The binder covered a mixed surface on a bacterial HEAT repeat-containing protein: an exposed strand, the arginine-bearing loop after it, and a neighbouring helical face rich in aromatic side chains. All structures and binding outcomes described here were computed, not measured.

Target sequence: METAAIHEHVLRFQSPSSLEHEDVWQKLKPLGALVVPHFLEAYPKFRQARARVSLLFYATGFARISEEAFQLGVLGCKDRASLVRYRACGLLAYSLRPDALPTLHDLLTHTDKKTVEDAVAAMDAIRSGNYHYFIDRSHSGKTFWEVNRGDIPR

Starting minibinder, 85 residues: MTERERALEGIDAQLRDLRAQQEAALAAGDEEQADYLGAISVALMLLRMDLDGRTPPRRVRPHIEKLDTVDEDGNPWYRVWFEAV

Computed backbone of the complex, before any changes:
């Protein structure tokens, strides 16, 4: 798949349709981490927070093997939308990279309490070497996934 | 095809079915059902990432609860959990 075609598919994440997102991901998934530089390029062009959330969401699985995915997580932590910051914290948690800790530490003074909690959880996951602690924040052994209506494509 | 690959295909098939059901709920004007199906879909994708190379069950039964909390825009939060079947 040529670069221009990759870019065109990435822009389709701006669609409100769940089926559109699945079709886009099925086409981009075979490219693996090669898709991530295109997500990073698209990020500043996506005006809707929901669309930027999608870029972070689909980049998360590459956070351990793609420097561009990690950089997208760092950018997302500075986003004006709380949901984008939440997904960015999750991406950095999945990376398990200690060099994310300064970015997450900067979030501890954020005025939004949820953002502080997300950053604390991501730091716990990284320090523990266990992405699961971003999800099971009390270390209870029970897994509860929390999803916001604003994450949900329509 | 490995057992892990078959299980991941099973989860991916569930994801496609959930999204088709979400689109049908939206077309029917059932926004509450569409939100539940969408939340389950997002959680299932997150579960897939949380496996971290482990083999999932081929199929899961979702459970969902709408929480009392909202974000800065008034959007509610949902809690989802899964049972292997």
């Amino acid at each position: 798949m040529e670069t221009a075609a990759i870019h065109e598919h990435v822009l389709r994440f701006q669609s409100p349709s769940s089926l559109e997102h699945e079709d886009v991901w099925q086409k981009l998934k075979p490219l693996g981490a090669l898709v991530v530089p295109h997500f990073l390029e698209a990020y500043p062009k996506f005006r809707q927070a929901r669309a930027r959330v999608s870029l972070l969401f689909y980049a998360t699985g590459f956070a351990r093997i793609s420097e561009e995915a990690f950089q997208l997580g760092v950018l997302g932590c500075k986003d004006r939308a709380s949901l984008v910051r939440y997904r960015a914290c999750g991406l950095l948690a999945y990376s398990l990279r200690p060099d994310a800790l300064p970015t997450l530490h900067d979030l501890l003074t954020h005025t939004d309490k949820k953002t502080v909690e997300d950053a604390v959880a991501a730091m716990d996951a990284i320090r523990s070497g266990n992405y699961h602690y971003f999800i099971d924040r009390s270390h209870s052994g029970k897994t509860f996934w929390e999803v916001n209506r604003g994450d949900i494509p329509r | 095809m490995t057992e892990r690959e078959r299980a991941l295909e099973g989860i991916d098939a569930q994801l496609r079915d959930l999204r088709a059901q979400q689109e049908a709920a939206l077309a029917a004007g059932d926004e509450e059902q569409a939100d539940y199906l969408g939340a389950i879909s997002v959680a299932l994708m997150l579960l897939r990432m949380d496996l971290d190379g482990r083999t999932p069950p081929r199929r899961v039964r979702p459970h969902i609860e709408k929480l009392d909390t909202v974000d800065e825009d008034g959007n509610p939060w949902y809690r989802v959990w899964f049972e292997a079947v």

At the start, the binder's second strand paired with the target's strand, with backbone hydrogen bonds from binder Y78 and V80 to target V147 and W145. Binder W77 lay among target L83, Y86, K114 and residues 146 to 148. The binder's second helix covered target F57, W145 and V147, while its first helix reached target L19, E22 and R154. This design was the first baseline, meaning the best design so far.

## Candidate 1: R48K and R79K

Together, R48K and R79K were predicted to be harmful. Position 48, in the second helix, had no stable target contact with either side chain. On the second strand, K79 still lay against target F144 but lost arginine's salt bridge to target E146, and binder D50 lost its hydrogen bond to target H132. Lysine's shorter reach may have mattered, although neither mutation was tested alone. The baseline was kept.

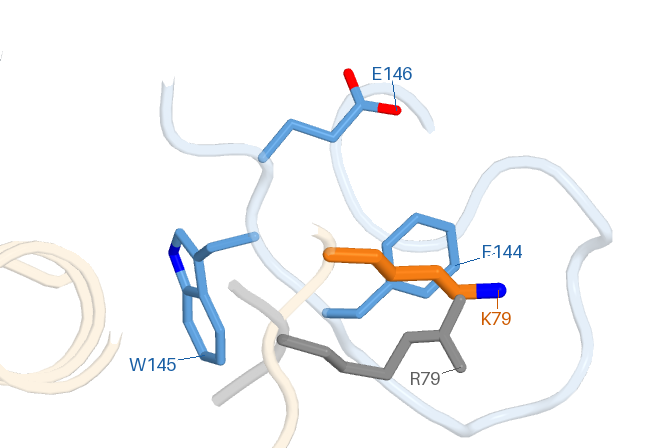
R79K beside target F144, W145 and E146, with the old side chain gray, the new one orange and target residues blue. Dashes in these pictures mark polar contacts in a single prediction; the text goes by what most predictions agree on, which may be fewer bonds.

## Candidate 2: M45Q and D50R

The pair M45Q and D50R was predicted to be beneficial. In the second helix, Q45 rested on target F57 as methionine had. In the following loop, D50 had contacted target Y131, H132 and W145, with a hydrogen bond to H132, whereas R50 only grazed target Y94. The contacts did not explain the gain, though removing a carboxylate from aromatic surroundings may have eased a desolvation cost. Both mutations entered the baseline.

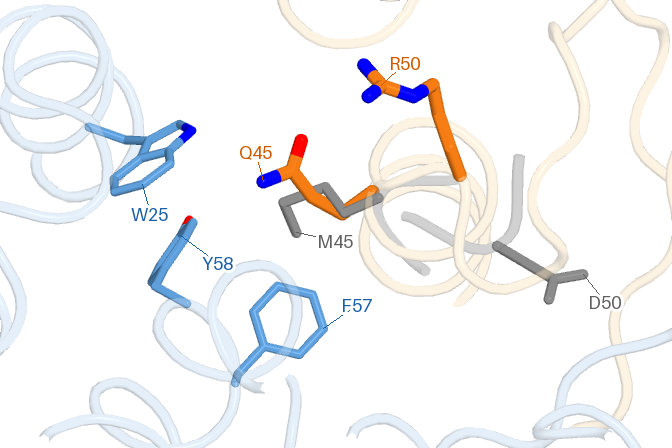
D50R and M45Q with target W25, F57 and Y58, the old binder superimposed on the new pose.

## Candidate 3: V80M

V80M was predicted to be strongly deleterious and was dropped. This strand position kept its backbone bond to target W145 and added contact with target V147. However, the binder's first helix lost polar links to target S18, K29 and P153, even as new salt bridges formed to target R154. Replacing a branched, strand-favoring residue with a longer one may have changed how the helices sat.

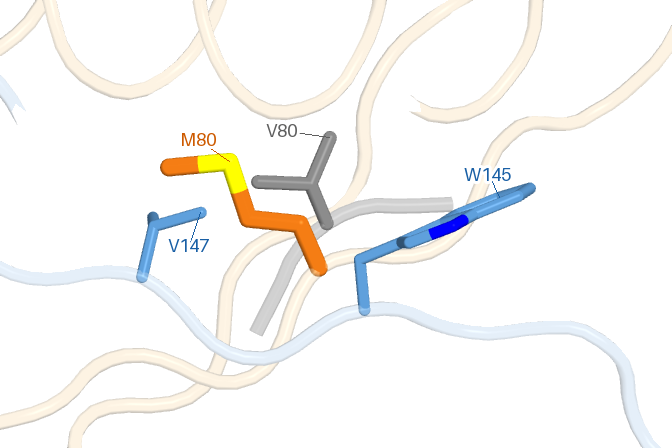
V80M next to target W145 and V147.

## Candidate 4: A20F and M49V

Combining A20F with M49V was predicted to be very harmful. In the first helix, A20 had made no lasting target contact, and F20 merely brushed target L19. In the second, M49 had lain against target F57 and Y58, while V49 only skimmed target G61 and Y94. Valine was plausibly too short to reach the aromatic pair, though F20 could have shared the blame. Neither was kept.

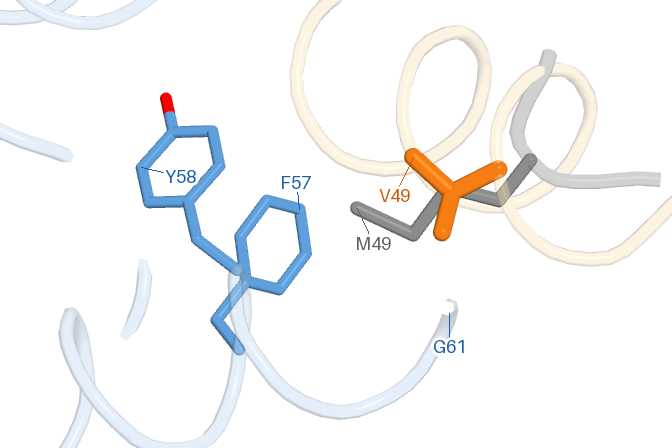
M49V with target F57, Y58 and G61.

## Candidate 5: E23I and N75D

E23I with N75D was predicted to be deleterious, so the baseline stood. Loop residue D75 stayed against target R149 and added a salt bridge to it. In the first helix, I23 still touched target L19 but could not reproduce glutamate's hydrogen bond to target S18, and binder R19 lost its salt bridge to target E22. The new charge pair apparently did not offset the losses.

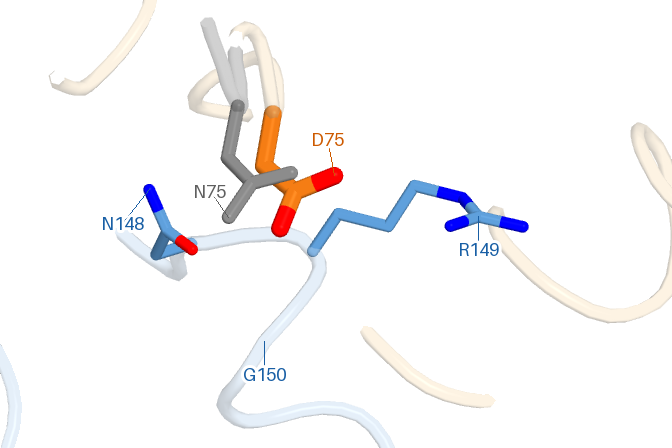
N75D beside target N148, R149 and G150.

## Candidate 6: L46F and E72T

The mutations L46F and E72T were predicted to be strongly harmful. Loop residue T72 preserved the hydrogen bond to target S82. In the second helix, F46 retained leucine's contacts with target F57 and W145 and also reached target R87. No lost contact explained the result; crowding by the larger ring was one possibility. Both were discarded.

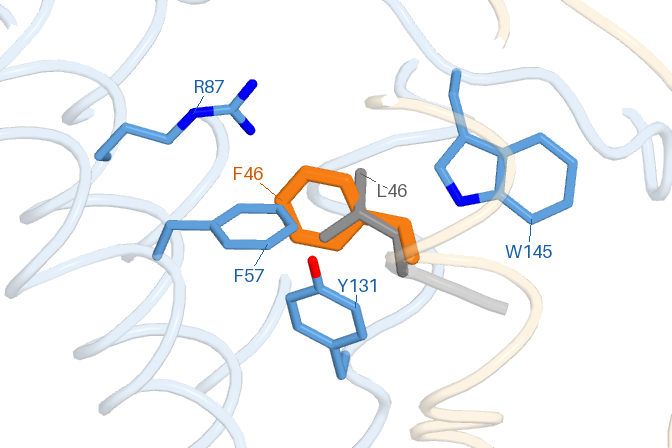
L46F among target F57, R87, Y131 and W145.

## Candidate 7: W77H

On its own, W77H was predicted to be highly deleterious. From the second strand, tryptophan had spanned target Y86, K114, E146, V147 and N148. Histidine contacted only N148 of these, with a hydrogen bond, and binder P76 lost its backbone bond to target R149. The broad indole probably filled a space that the smaller, more polar ring could not. W77 stayed.

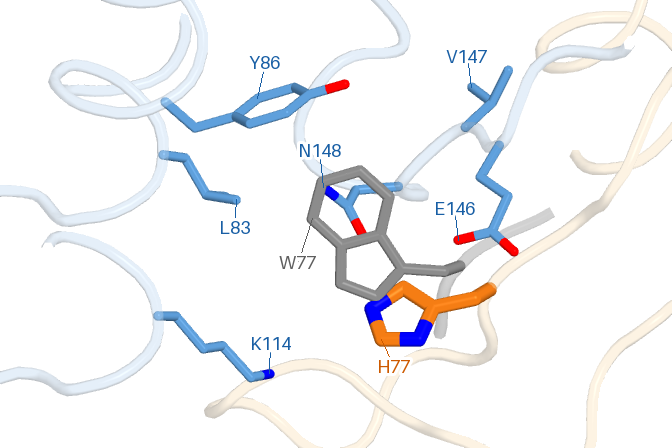
W77H with target L83, Y86, K114, E146, V147 and N148.

## Candidate 8: D35S and Y78N

D35S and Y78N together were predicted to be very harmful and were set aside. Both original residues had held target R149, D35 through a salt bridge from the second helix and Y78 through packing from the strand. S35 had no stable target contact, and N78 kept only the backbone bond to target V147. Releasing the arginine was a likely cause, though the two contributions could not be separated.

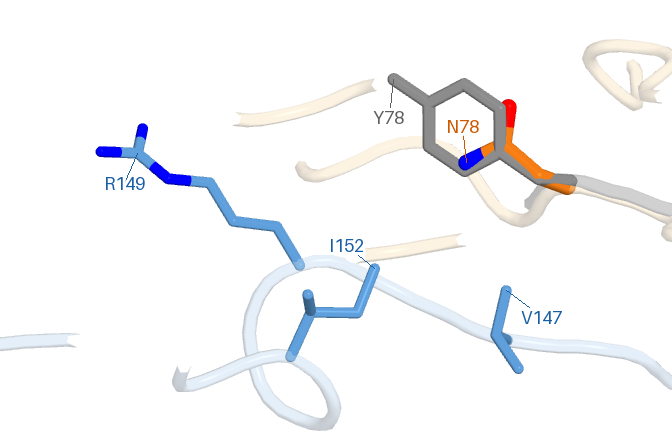
Y78N near target V147, R149 and I152.

## Candidate 9: Q45E

Q45E was predicted to be neutral. Glutamate remained against target F57, touched target Y58 and accepted a hydrogen bond from target W25. These additions brought no clear advantage, perhaps because placing a charge beside aromatic rings carried its own cost. The baseline retained Q45.

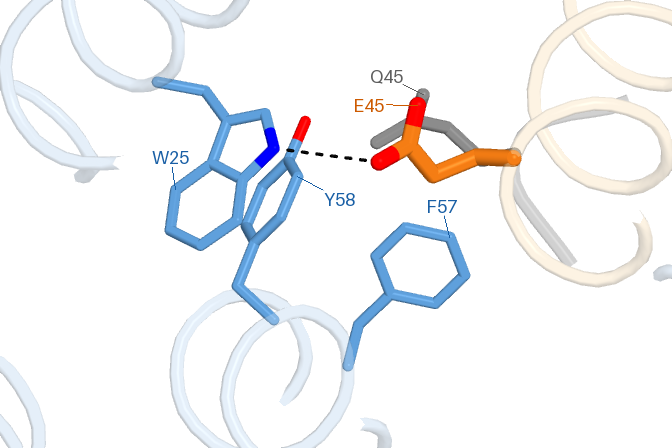
Q45E beside target W25, F57 and Y58.

## Candidate 10: Q45V and F82M

Pairing Q45V with F82M was predicted to be strongly deleterious. V45 still met target F57, and M82, on the second strand, still met target W145, although binder E23 lost its hydrogen bond to target S18. The contacts explained little of so large a decline. Valine's poor helix propensity or the loss of an aromatic partner for target W145 might have contributed. Neither mutation was carried forward.

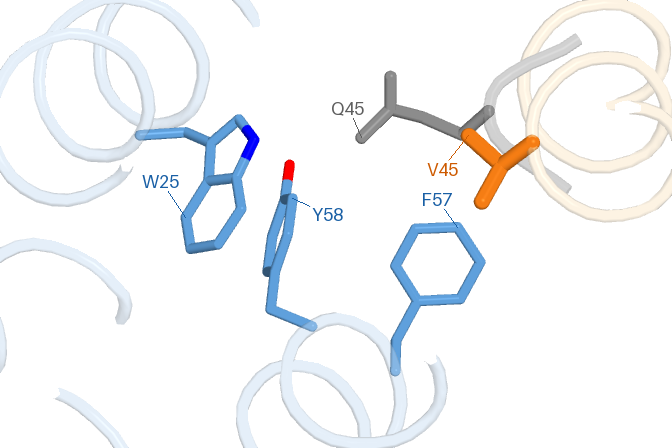
Q45V with target W25, F57 and Y58.

## Candidate 11: E23R and L51H

E23R plus L51H was predicted to be very harmful, leaving the baseline unchanged. R23 stayed on target L19 without the hydrogen bond to target S18. Loop residue L51 had nestled against target T60, Y94 and Y131, whereas histidine made no lasting contact. Losing that hydrophobic packing was a plausible cause, confounded by the charge reversal at binder position 23.

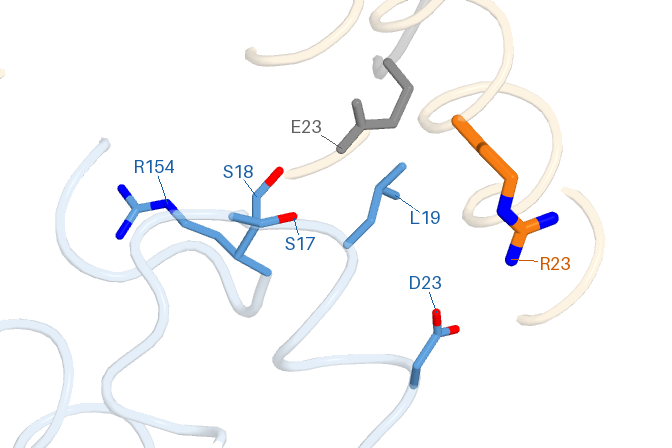
E23R near target S17, S18, L19, D23 and R154.

## Candidate 12: A43K

The single mutation A43K was predicted to be highly deleterious. Alanine in the second helix had sat against target W145. Lysine instead touched target V147 and formed a salt bridge with target D151, but came close to the positive charge of target R87. The binder shifted, and its first helix lost polar contacts. The site appeared unsuited to a long cation, and A43 remained.

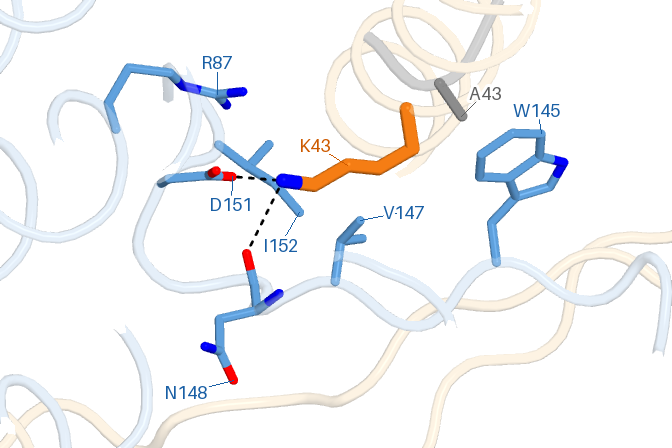
A43K among target R87, W145, V147 and D151.

## Candidate 13: Y78I

Y78I was predicted to be harmful and was not kept. The backbone bond to target V147 survived, but packing against target R149 disappeared, as it had with asparagine. Since isoleucine suits strands well, this suggested that the tyrosine ring itself mattered, probably as a flat surface for the arginine.

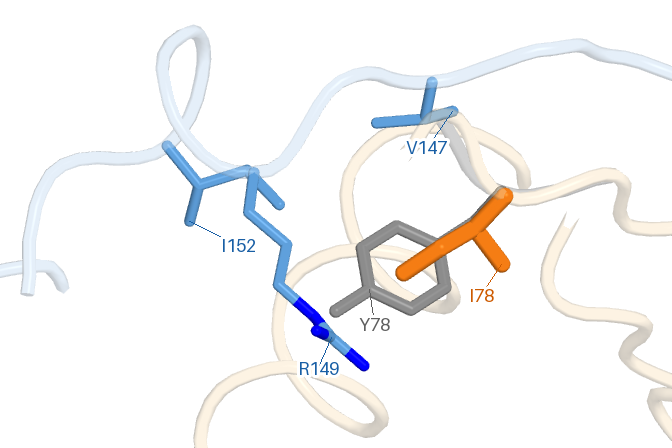
Y78I beside target V147, R149 and I152.

## Candidate 14: L51R

For L51R, the predicted effect was strongly deleterious. Arginine touched target G61 and Y94, with a backbone hydrogen bond to the latter, but gave up leucine's contacts with target T60 and Y131. The first helix also lost contacts with target S18, L19 and K29. As with histidine, a polar residue seemed a poor substitute on this patch, and L51 stayed.

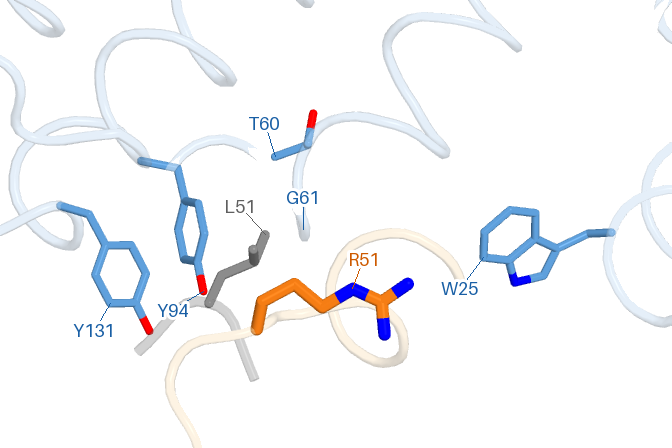
L51R with target T60, G61, Y94 and Y131.

## Candidate 15: R48Y and W77H

R48Y combined with W77H was predicted to be very harmful. The binder could not be placed reliably, so no new contacts could be read. R48Y removed a positive charge that had sat near target K29, but its own effect remained unknown, because W77H had already been strongly deleterious alone. The baseline was retained.

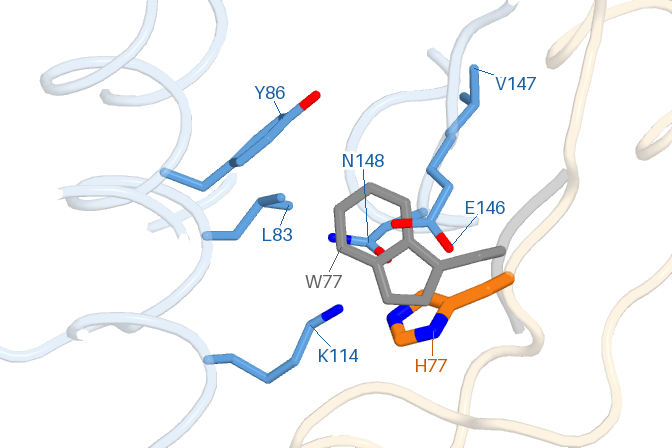
W77H shown with target L83, Y86, K114 and residues 146 to 148.

## Candidate 16: Q22H

Q22H was predicted to be helpful and joined the baseline. In the first helix, glutamine had hydrogen-bonded to the backbone of target P153. Histidine bonded to target S18 instead, while binder L26 lost contact with target R154. The gain belonged to this mutation, but the exchange of partners did not clearly explain it.

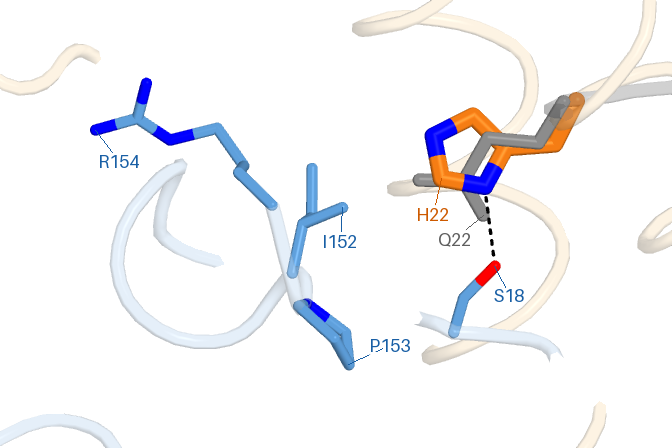
Q22H near target S18, I152, P153 and R154.

## Candidate 17: D35S and N75L

Against the new baseline, D35S with N75L was predicted to be strongly deleterious. L75 preserved both the backbone hydrogen bond to target N148 and the packing against target R149. S35 offered that arginine only a hydrogen bond in place of aspartate's salt bridge and packing. This again hinted that the charge mattered, although D35S was never tested alone. Both were dropped.

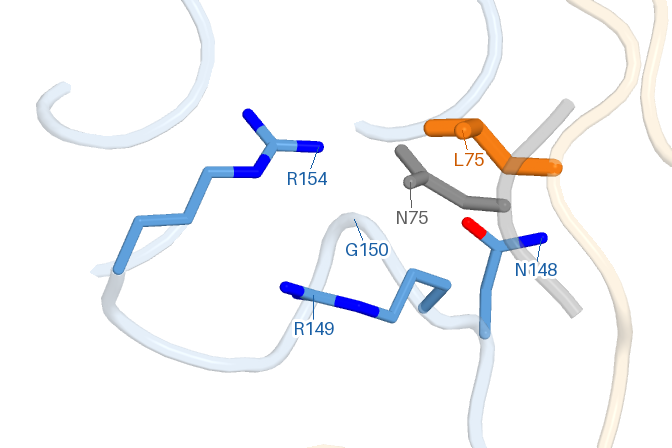
N75L beside target N148, R149, G150 and R154.

## Candidate 18: L46A and R50A

Together, L46A and R50A were predicted to be beneficial. L46 had pressed against target F57 and W145, which alanine only grazed. In the current baseline, R50 had contacted target T60, Y94, Y131 and W145; A50 kept the tyrosine packing but lost a backbone hydrogen bond to target Y131. Meanwhile, binder H22 moved from target S18 to P153, and binder L26 regained target R154. Smaller side chains may have let the binder settle differently, though neither mutation could take sole credit. Both entered the baseline.

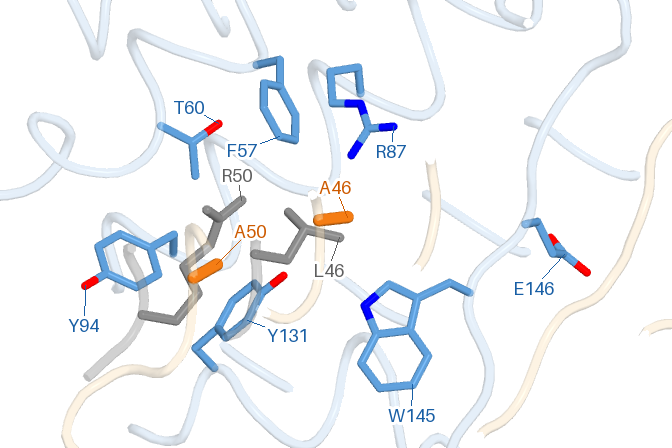
R50A and L46A among target F57, T60, R87, Y94, Y131 and W145.

## Candidate 19: Q45R

Q45R was predicted to be harmless, with no clear gain. Arginine kept the contact with target F57 and traded glutamine's hydrogen bond to target Y58 for a salt bridge to target E22. Alongside Q45E, this suggested that the position tolerated long side chains of either charge. Q45 was kept.

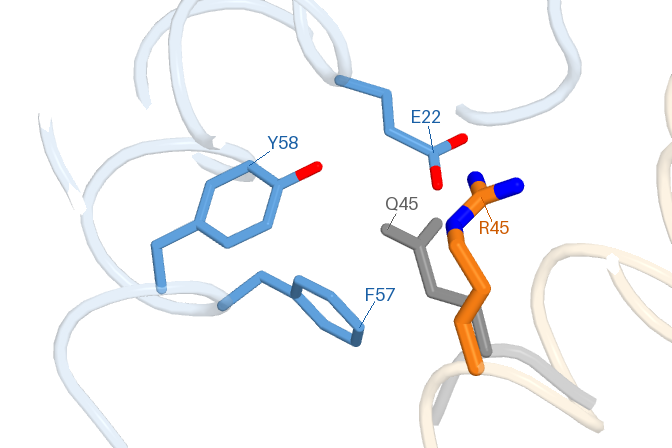
Q45R with target E22, F57 and Y58.

## The resulting design

The best design was candidate 18, carrying Q22H, M45Q, L46A and D50A relative to the start, over which it was predicted to be a large improvement.

Final sequence: MTERERALEGIDAQLRDLRAQHEAALAAGDEEQADYLGAISVALQALRMALDGRTPPRRVRPHIEKLDTVDEDGNPWYRVWFEAV

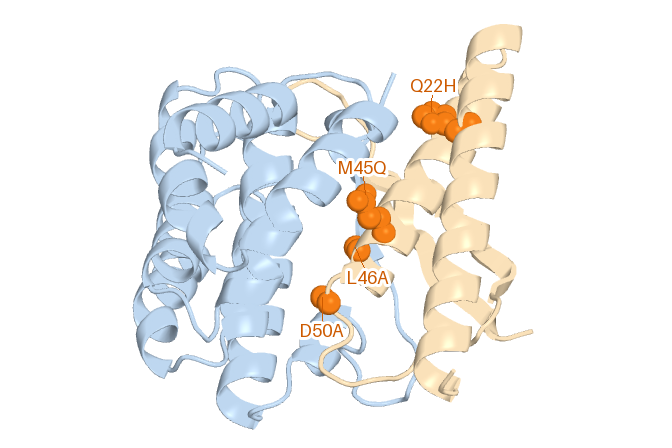
The whole final complex, with the target pale blue, the binder pale orange and side chains that differ from the start as orange spheres.

## What the predictions favored

The predictions favored a binder strand paired through its backbone with target W145 and V147. That strand carried a large aromatic at W77, a compact branched residue at V80, and R79 within reach of target E146. Target R149 was best served by an aromatic ring at binder position 78 and, on evidence from paired mutations, an acid at 35.

On the binder's helices, the predictions favored histidine at 22, alanine at 43 facing target W145, and a long polar side chain at 45 over target F57. Paired mutations also supported methionine at 49 and alanines at 46 and 50. Leucine was preferred at loop position 51, although it was not a steady contact in the final model.

The changes to avoid were shrinking binder W77, removing the ring of Y78, lengthening V80, and placing long cations at 43 or 51. Extra hydrogen bonds or salt bridges did not by themselves improve predicted binding, and side-chain fit appeared to matter more.